Mutational analysis of a minibinder against an RGS domain-containing protein

The target was an RGS domain-containing protein from Bilateria, possibly a single domain of it.

Target sequence: SGRAGADEVLAWGRSFERLVRSPTGRAHFRHFLRGEFSEDNLLFWLACEELRAGTDDTSLPERMRTIYEEYISILSPREVSLDSRAREAINEGMEEPGVGTFDEAQQQIYMLMQRDSYPRFLASEHYRSLLQGAPDKSTAAVSQDSRPVNPRRR

Starting binder sequence: MPLSREEREQLFKHFLKRLVNRARAGKVSSGEIRAEVLPAFEAYARLFDDDPDPDLVEYVLREIRRI

Co-folded model of the target and the binder:
Amino acid sequence: SGRAGADEVLAWGRSFERLVRSPTGRAHFRHFLRGEFSEDNLLFWLACEELRAGTDDTSLPERMRTIYEEYISILSPREVSLDSRAREAINEGMEEPGVGTFDEAQQQIYMLMQRDSYPRFLASEHYRSLLQGAPDKSTAAVSQDSRPVNPRRR
Amino acid sequence: MPLSREEREQLFKHFLKRLVNRARAGKVSSGEIRAEVLPAFEAYARLFDDDPDPDLVEYVLREIRRI
């Protein structure tokens, strides 16, 4: 089935890394973030993972501009919350595109989610239900919103 | 250790973005958001003993306009 085992759910509670690296875990976390109107942070993090895992250098500048316009631009409704230093580093890096241009911002967004969103997820009724093993009749579709960390399998 | 000024900036932007997105989804009126945002911003700045950066003030105003 698509349900996470009890040991896996417990591991999510001990490690944010284990949560976001699990396709099933990401689906649950994304659903929670959507209810808090902050799912763009996770989507940005995933987009950066996909950029790093890609092997097509000829499309790299185009893929970077897509990430920039969607998540970095002050004109985007999906703009993620970065401090001024990280934003400046991206703007400078866009002039000489490289796969690492978003690394600092990705790390900041990871740490933001780990500090702010993740504790609330662990305190949520959603996560508590997963720990108790209660059947969640509405979660059968959770996997449809998840992205794998490995973008080659998208 | 207290949060750095940059970490506080990021966290407040995160708070504000979530609030604005709730308003865009029709969950809270723009008037209610504006009435709550300025006092919350001032309280947040005072908690961390900072005057608001003008760039952060402009960010707030820009986000409110998107509602």
């Amino acid at each position: 089935s698509g349900r996470a085992g009890a040991d896996e759910v417990l591991a999510w509670g001990r490690s944010f890394e284990r949560l976001v690296r699990s396709p099933t875990g990401r689906a649950h976390f994304r659903h929670f973030l959507r209810g808090e109107f902050s799912e763009d942070n996770l989507l940005f993090w995933l987009a950066c993972e996909e950029l790093r895992a890609g092997t097509d250098d000829t499309s790299l500048p185009e893929r970077m501009r897509t990430i920039y316009e969607e998540y970095i631009s002050i004109l985007s409704p999906r703009e993620v919350s970065l401090d001024s230093r990280a934003r400046e580093a991206i703007n400078e890096g866009m002039e000489e595109p490289g796969v690492g241009t978003f690394d600092e911002a990705q790390q900041q967004i990871y740490m933001l989610m780990q500090r702010d969103s993740y504790p609330r997820f662990l305190a949520s009724e959603h996560y508590r239900s997963l720990l108790q093993g209660a059947p969640d009749k509405s979660t059968a579709a959770v996997s449809q919103d998840s992205r794998p960390v490995n973008p080659r399998r998208r | 250790m207290p949060l750095s000024r940059e970490e506080r900036e990021q966290l407040f932007k995160h708070f504000l973005k979530r609030l604005v997105n709730r308003a865009r989804a029709g969950k809270v009126s723009s008037g209610e958001i504006r009435a709550e945002v300025l006092p919350a911003f001032e309280a947040y700045a005072r908690l961390f003993d900072d005057d608001p950066d003008p760039d952060l003030v402009e960010y707030v105003l820009r986000e409110i306009r998107r509602i």

All structures and effects on binding were computed predictions, not measurements.

Step 1. E7Q/Q10N altered helix 1 of the binder. E7 had formed a salt bridge with target R115, while Q10 had hydrogen-bonded to the backbone of target S81 and Q108 and rested against S81 and L112. Applied to the starting design, the pair was predicted to disfavor binding strongly and was discarded. No reliable bound structure emerged. Loss of the charge pair or the shorter reach of asparagine may have been responsible.

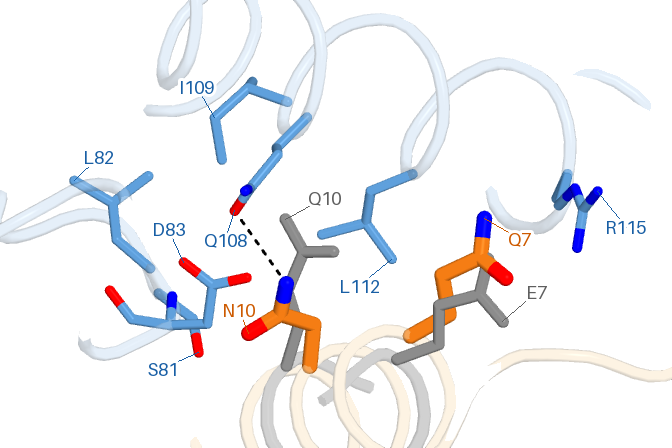
E7Q/Q10N near target S81, Q108, L112 and R115, with old side chains in gray, new ones in orange and target residues in blue. Here and below, any dashes link polar atoms that lie close in one sampled model; the text goes by what most predictions agree on, which may be fewer bonds.

Step 2. L11V/K17Q/R66H replaced a leucine lying against target L112, a lysine grazing the target loop from S76 to S81, and an arginine hydrogen-bonded to the backbone of target I74 and S76. The set likely disfavored complex formation by a wide margin and was dropped. The binder could not be placed with confidence, perhaps because the three shorter side chains fell short of their partners.

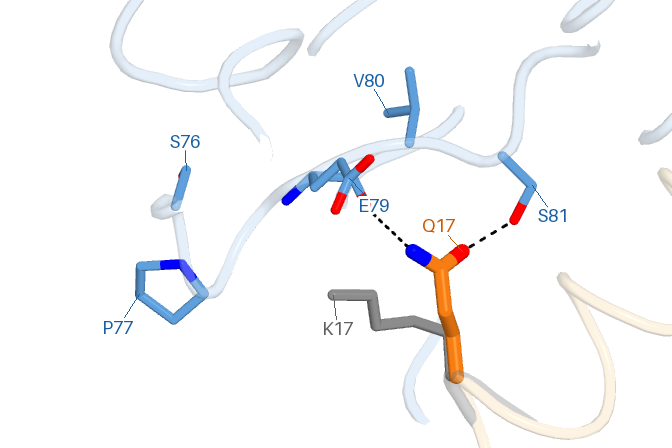
K17Q beside target S76, P77, E79 and S81.

Step 3. E9D/N21Q/R22S changed binder E9, which had hydrogen-bonded to target S84, and binder N21 and R22, which lay against target F37, with N21 also bonding to its backbone. The predicted effect on binding was about neutral, and the starting sequence remained the working design. Q21 and S22 still touched F37, but both hydrogen bonds disappeared, as did others elsewhere. Binder K17 gained a salt bridge with target D40 and a bond to the backbone of target E79, which may have compensated.

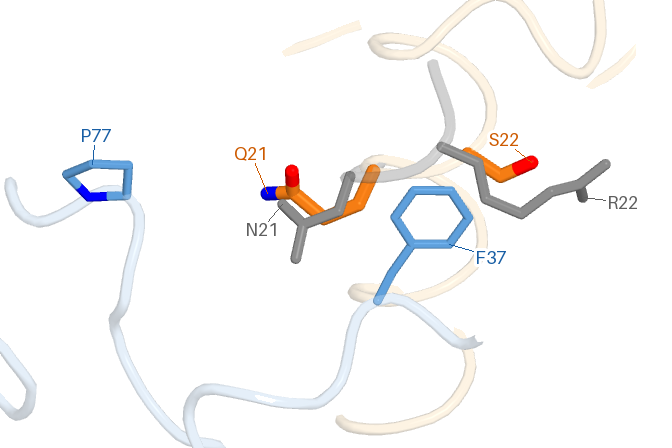
N21Q/R22S with target F37 and P77.

Step 4. E6L/E9D replaced two glutamates, E6 against target D83 and E9 hydrogen-bonded to target S84. These mutations in the binder strengthened predicted binding and entered the working design. L6 kept the D83 contact, D9 had no lasting partner, and binder D55 settled against target S84. Removing a negative charge beside D83 was a plausible benefit, although neither mutation was tested alone.

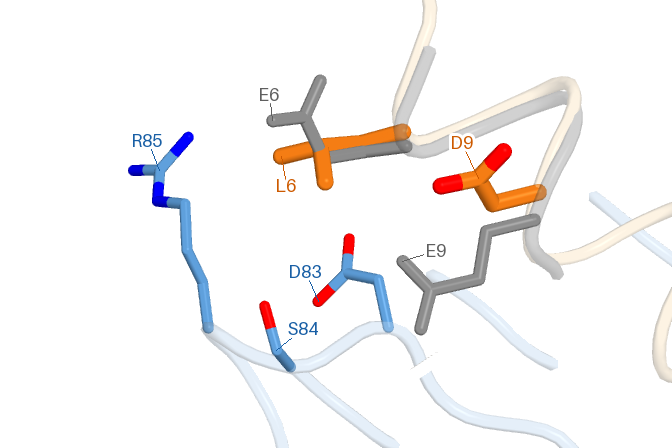
E6L/E9D with target D83, S84 and R85.

Step 5. L11I/K13R exchanged two binder residues for close relatives. L11 had contacted target L112 and D116, and K13 had hydrogen-bonded to the backbone of target L82. Applied to the working design, the pair was predicted to disfavor binding sharply and was not kept. It yielded no dependable complex to inspect. Isoleucine branches next to the backbone and arginine has a broader tip than lysine, so either could have fitted poorly.

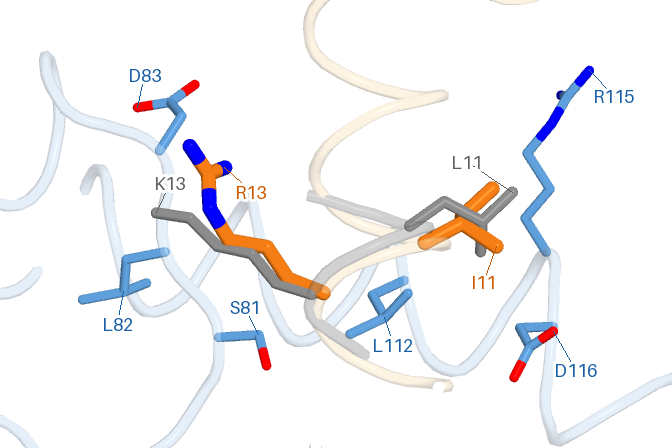
L11I/K13R with target L82, L112 and D116.

Step 6. Q10E/R18M/R22Y affected binder Q10, bonded to the backbone of target S81 and Q108, and binder R22, against target F37. Binder R18 had bonded to the backbone of target E36 and touched target S38, close to the like-charged R120. The combination likely disfavored complex formation severely and was rejected. The binder's position became uncertain. Glutamate cannot ordinarily donate hydrogen bonds as glutamine does, and methionine lacks arginine's donors, so lost backbone bonds were a possible cause.

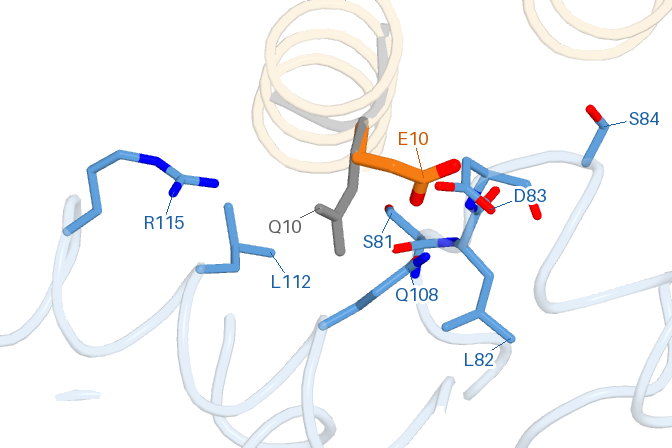
Q10E laid onto the earlier design's pose, with target S81, D83, Q108 and L112.

Step 7. E7I/R18V replaced binder E7, by now only brushing target M111 and R115, and binder R18, which engaged target E36 and S38. The computed effect on binding was negative, and the working design stood. I7 lay against R115, but binder L3 lost its contact with that residue, and V18 scarcely reached target E36 and F37. Binder K13 and R24 gained hydrogen bonds, which apparently did not make up for losses such as the R18 bond to the E36 backbone.

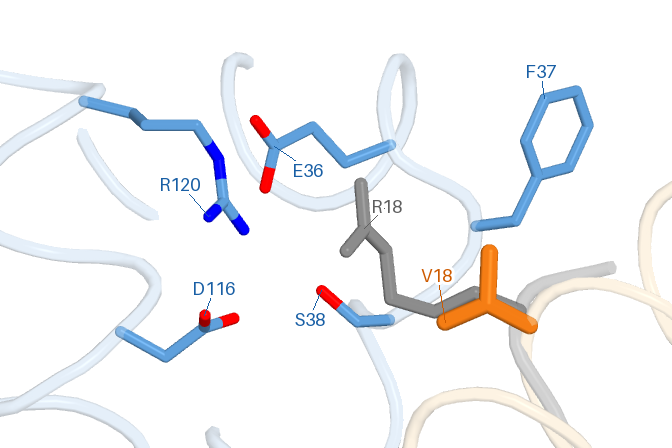
R18V with target E36, F37, S38 and R120.

Step 8. H14Q/N21V changed binder H14, which had touched target L112 and hydrogen-bonded to target D116, and binder N21, which had lain against target F37 and bonded to its backbone. The two mutations greatly weakened modelled binding and were set aside. No credible bound arrangement was found. A valine side chain cannot form the F37 bond and glutamine may have misplaced its polar groups, but the two effects could not be separated.

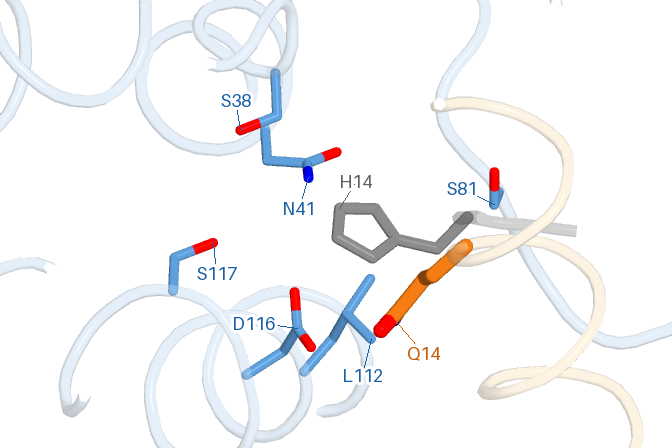
H14Q laid onto the earlier design's pose, with target N41, S81, L112 and D116.

Step 9. Q10I/R62I substituted binder Q10, the partner of the target S81 and Q108 backbone, and binder R62 in helix 3, which had rested on target I74 and formed a salt bridge with target E79. Applied to the working design, the pair was predicted to disfavor binding heavily and was discarded. The complex was left poorly defined. Isoleucine can supply neither polar interaction, and their simultaneous removal may have been too costly.

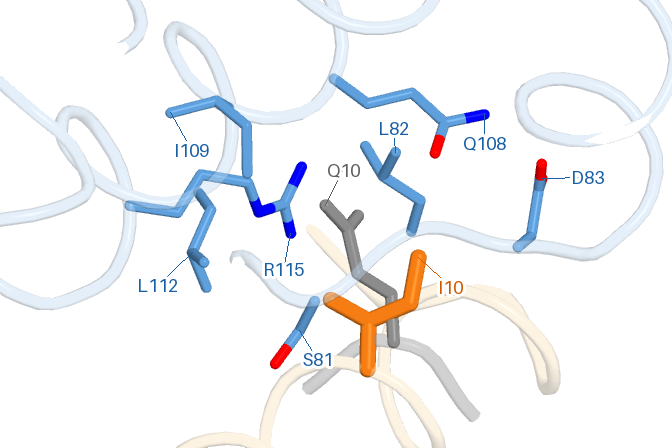
Q10I with target S81, L82, Q108 and L112.

Step 10. L3F/K17L/R22F placed hydrophobic side chains where binder L3 had met target R115, K17 had skimmed the target loop around E79, and R22 had met target F37. The set likely made complex formation much less favorable and was dropped. With no trustworthy structure, contacts could not explain the result, although the loss of positive charge near acidic target D40 and E79 may have contributed.

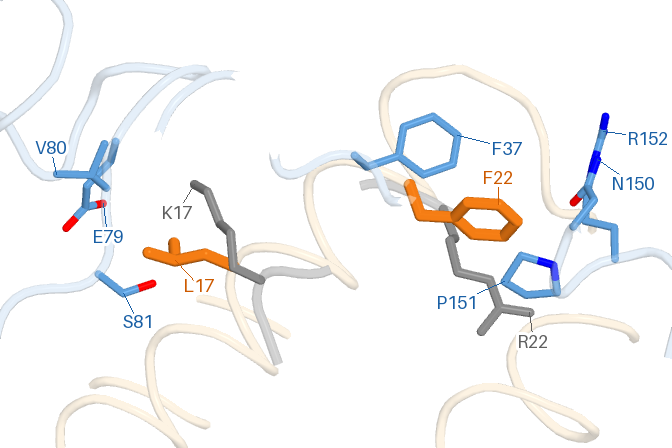
K17L/R22F with target F37, E79, V80 and S81.

Step 11. L6D/Q10V replaced the leucine against target D83 and the glutamine bonded to the backbone of target S81 and Q108. The predicted effect on binding was strongly negative, so neither was retained. V10 lay against target S81, L82 and D83 without those bonds, D6 brought a like charge close to D83, and binder D55 left target S84. Repulsion combined with lost hydrogen bonds may have exceeded what this version of the interface could tolerate.

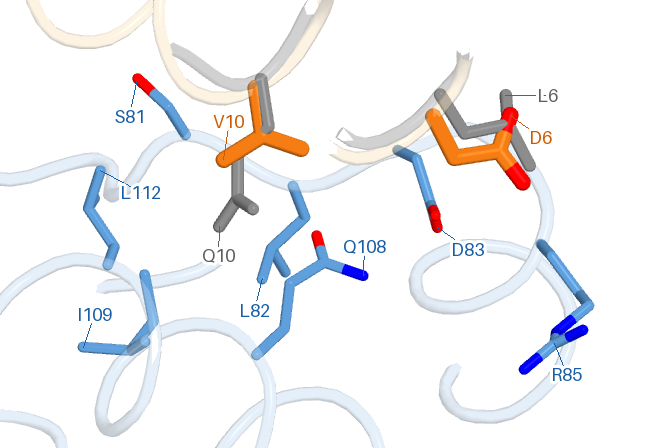
L6D/Q10V with target S81, L82, D83 and R85.

Step 12. L11F/G31E/E36A enlarged the binder residue facing target L112 and D116 and changed two positions in binder helix 2 that had no persistent target contact. Together the mutations strengthened computed binding and were carried forward. F11 lay against L112, while E31 and A36 still had no stable partners. Binder H14 and K17 gained backbone-mediated hydrogen bonds with target S81 and E79, respectively, and binder N21 lost its bond to target F37. The aromatic ring may have covered L112 better, though an indirect contribution from helix 2 remained possible.

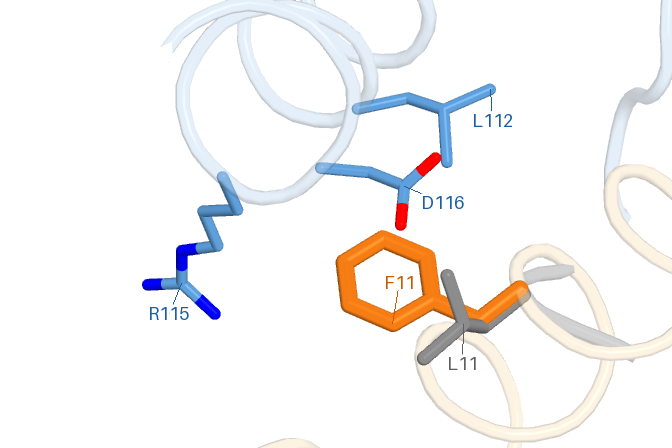
L11F with target L112, R115 and D116.

Step 13. In L6D/E7Q/H14N/E63Q, binder L6 had touched target D83, E7 had grazed target M111 and R115, H14 had engaged target S81, L112 and D116, and E63 had sat near the like-charged target E79. Applied to the working design, the set was predicted to favor binding and was adopted. N14 kept the hydrogen bonds to S81 and D116 and added one to target N41. D6, though close to D83, formed a salt bridge with target R85, while Q7 and Q63 made no regular contact. Binder K17 paired with target D40, and binder N21 regained its bond to target F37. A fuller polar network and less repulsion at E79 probably helped, but no single mutation could be credited.

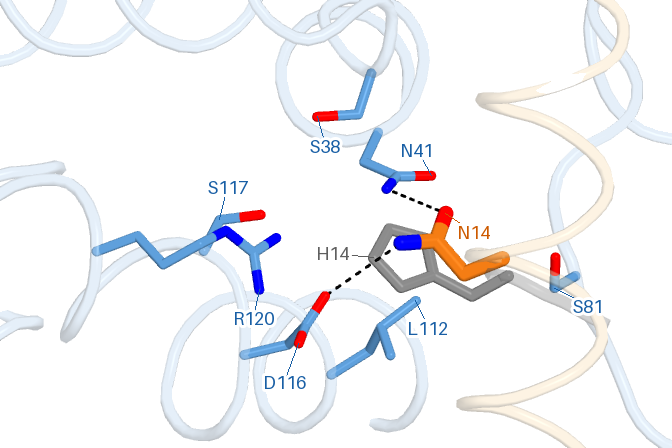
H14N with target N41, S81, L112 and D116.

Step 14. Q10M/F11L changed the glutamine bonded to the backbone of target S81 and Q108 and the phenylalanine now spanning target L112, R115 and D116. The pair likely disfavored complex formation to a large degree and was rejected. L11 kept the same partners, and M10 touched Q108 and L112 but bonded only to S81, through its own backbone. Binder N14 and Y59 lost their hydrogen bonds to S81, suggesting that the long nonpolar methionine may have disturbed the network around that residue.

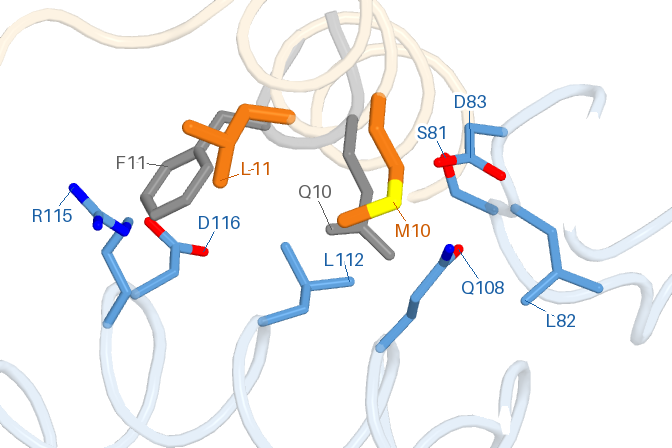
Q10M/F11L with target S81, Q108, L112, R115 and D116.

Step 15. L3D/Q10W/R18N altered binder L3 against target R115, Q10 between target S81 and Q108, and R18 against target E36 and S38. These mutations weakened predicted binding substantially and were not kept. The binder shifted: W10 lay against R115, D3 had no lasting contact, N18 only brushed target R120, and binder F11 lost target L112, R115 and D116. Tryptophan was probably too large for the glutamine site, although the other two mutations also removed contacts.

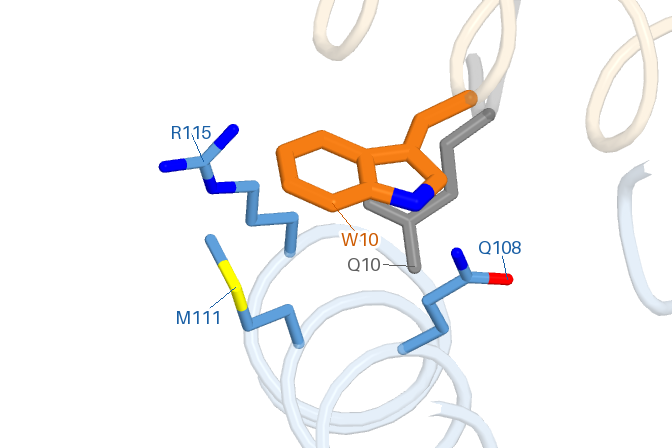
Q10W with target Q108, M111 and R115, the old binder laid onto the new pose.

Step 16. N21L/R24K replaced an asparagine that touched target F37 and bonded to its backbone, and an arginine in marginal contact with target P77. Applied to the working design, the pair was predicted to be roughly binding-neutral and was not adopted. L21 rested on F37 without the hydrogen bond, K24 remained peripheral, and binder N14 lost its bond to target D116. Nonpolar contact with F37 may have offset these losses.

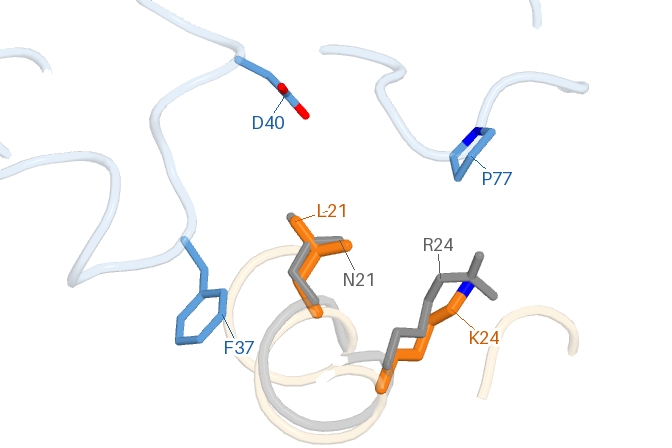
N21L/R24K with target F37, D40 and P77.

Step 17. Q10V/F11L/N14D changed three binder residues around target L112. Q10 had also bonded to target S81 and Q108, F11 had covered target R115 and D116, and N14 had bonded to target N41, S81 and D116. The set likely left complex formation about unaffected, and the working design was unchanged. V10 contacted target S81, L82, D83 and L112, and L11 contacted L112 and D116. D14 kept the N41 and S81 bonds but lay near the like-charged D116, a repulsion perhaps balanced by a new salt bridge from binder R18 to D116.

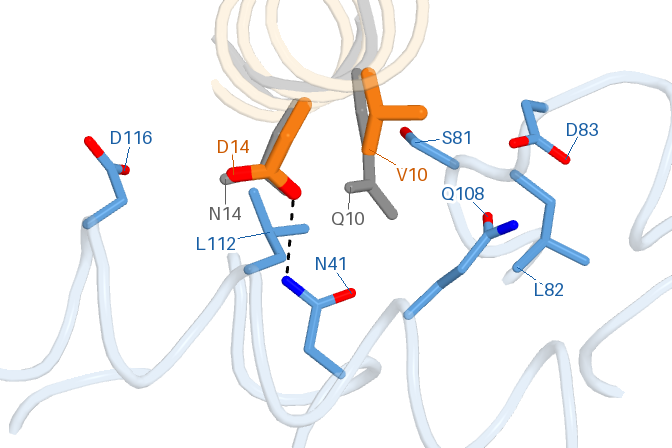
Q10V/N14D with target N41, S81, L82, D83, L112 and D116.

Step 18. F11V/N21E replaced the ring over target L112, R115 and D116 and the amide bonded to the backbone of target F37. The modelled effect on binding was severely negative, and the pair was discarded. No well-defined complex resulted. Valine offers much less surface than phenylalanine, and glutamate would have brought a negative charge near target D40, so either could have been at fault.

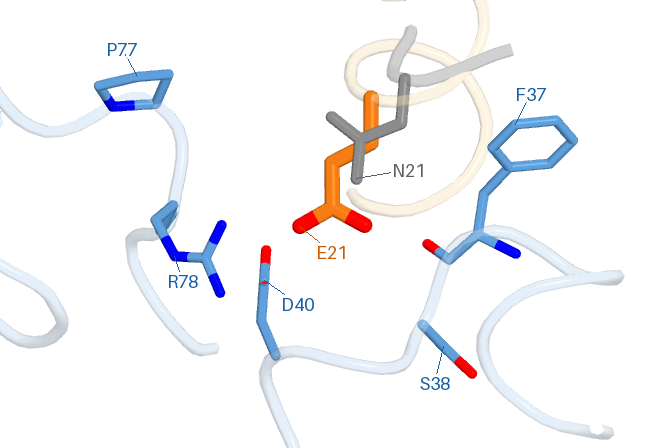
N21E laid onto the earlier design's pose, with target F37, S38, D40 and P77.

Step 19. Q10V/L47E changed the glutamine bonded to the backbone of target S81 and Q108 and a leucine in binder helix 2 with no stable target contact. The two mutations strengthened predicted binding and were retained. V10 fitted against target S81, L82 and D83, and E47 found no steady partner. Binder Q7 and F11 gained contact with target M111, while binder N14 lost its bond to target D116. The compact valine may have let helix 1 settle closer, supported by mutations absent in step 11, but a contribution from E47 could not be excluded.

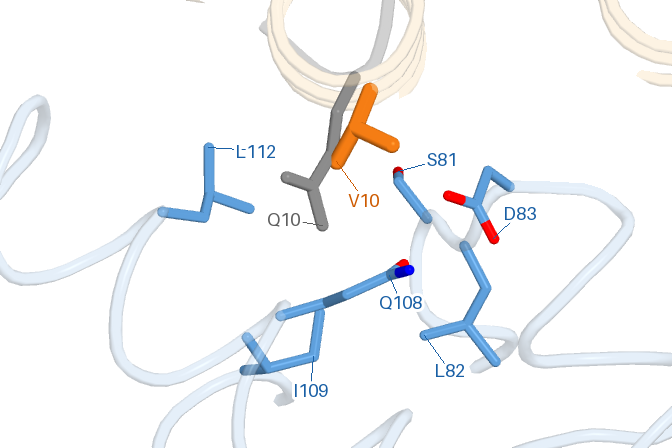
Q10V with target S81, L82, D83, Q108 and L112.

The design from step 19 was the best overall, with a confidently modelled interface and far better predicted binding than the start. It carried the mutations of steps 4, 12, 13 and 19, amounting to E6D/E7Q/E9D/Q10V/L11F/H14N/G31E/E36A/L47E/E63Q.

Final binder sequence: MPLSRDQRDVFFKNFLKRLVNRARAGKVSSEEIRAAVLPAFEAYAREFDDDPDPDLVEYVLRQIRRI

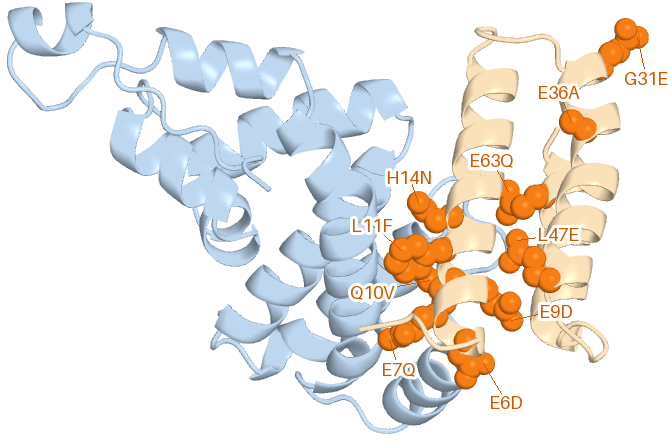
The final complex, with the target in pale blue, the binder in pale orange and side chains that differ from the start as orange spheres.

Because mutations always came in groups, the preferences at single positions remained inferences. The predictions favored an interface centered on binder positions 10, 11 and 14. Position 10 suited either glutamine, which bonded to the target backbone, or, in the later designs only, a compact valine against target S81 to D83. Position 11 suited a large hydrophobic residue over target L112, with phenylalanine in the best designs. Position 14 suited a small polar residue such as asparagine, able to hydrogen-bond to target N41.

Around this center, the favored designs kept long basic side chains: binder K13 at the backbone of target L82, K17 at target D40, R18 at target E36, and R62 and R66 at target I74 and E79, with a neutral residue at binder position 63. Target F37 accepted asparagine, glutamine or leucine at binder position 21. Binder position 6 accepted leucine, and aspartate entered successfully in a set where it paired with target R85, although that salt bridge did not persist in the final design.

The predictions disfavored variants with asparagine, glutamate, isoleucine, methionine or tryptophan at binder position 10, valine or isoleucine at 11, glutamine at 14, or valine or glutamate at 21. They also disfavored every combination that replaced binder K13, K17, R18, R62 or R66.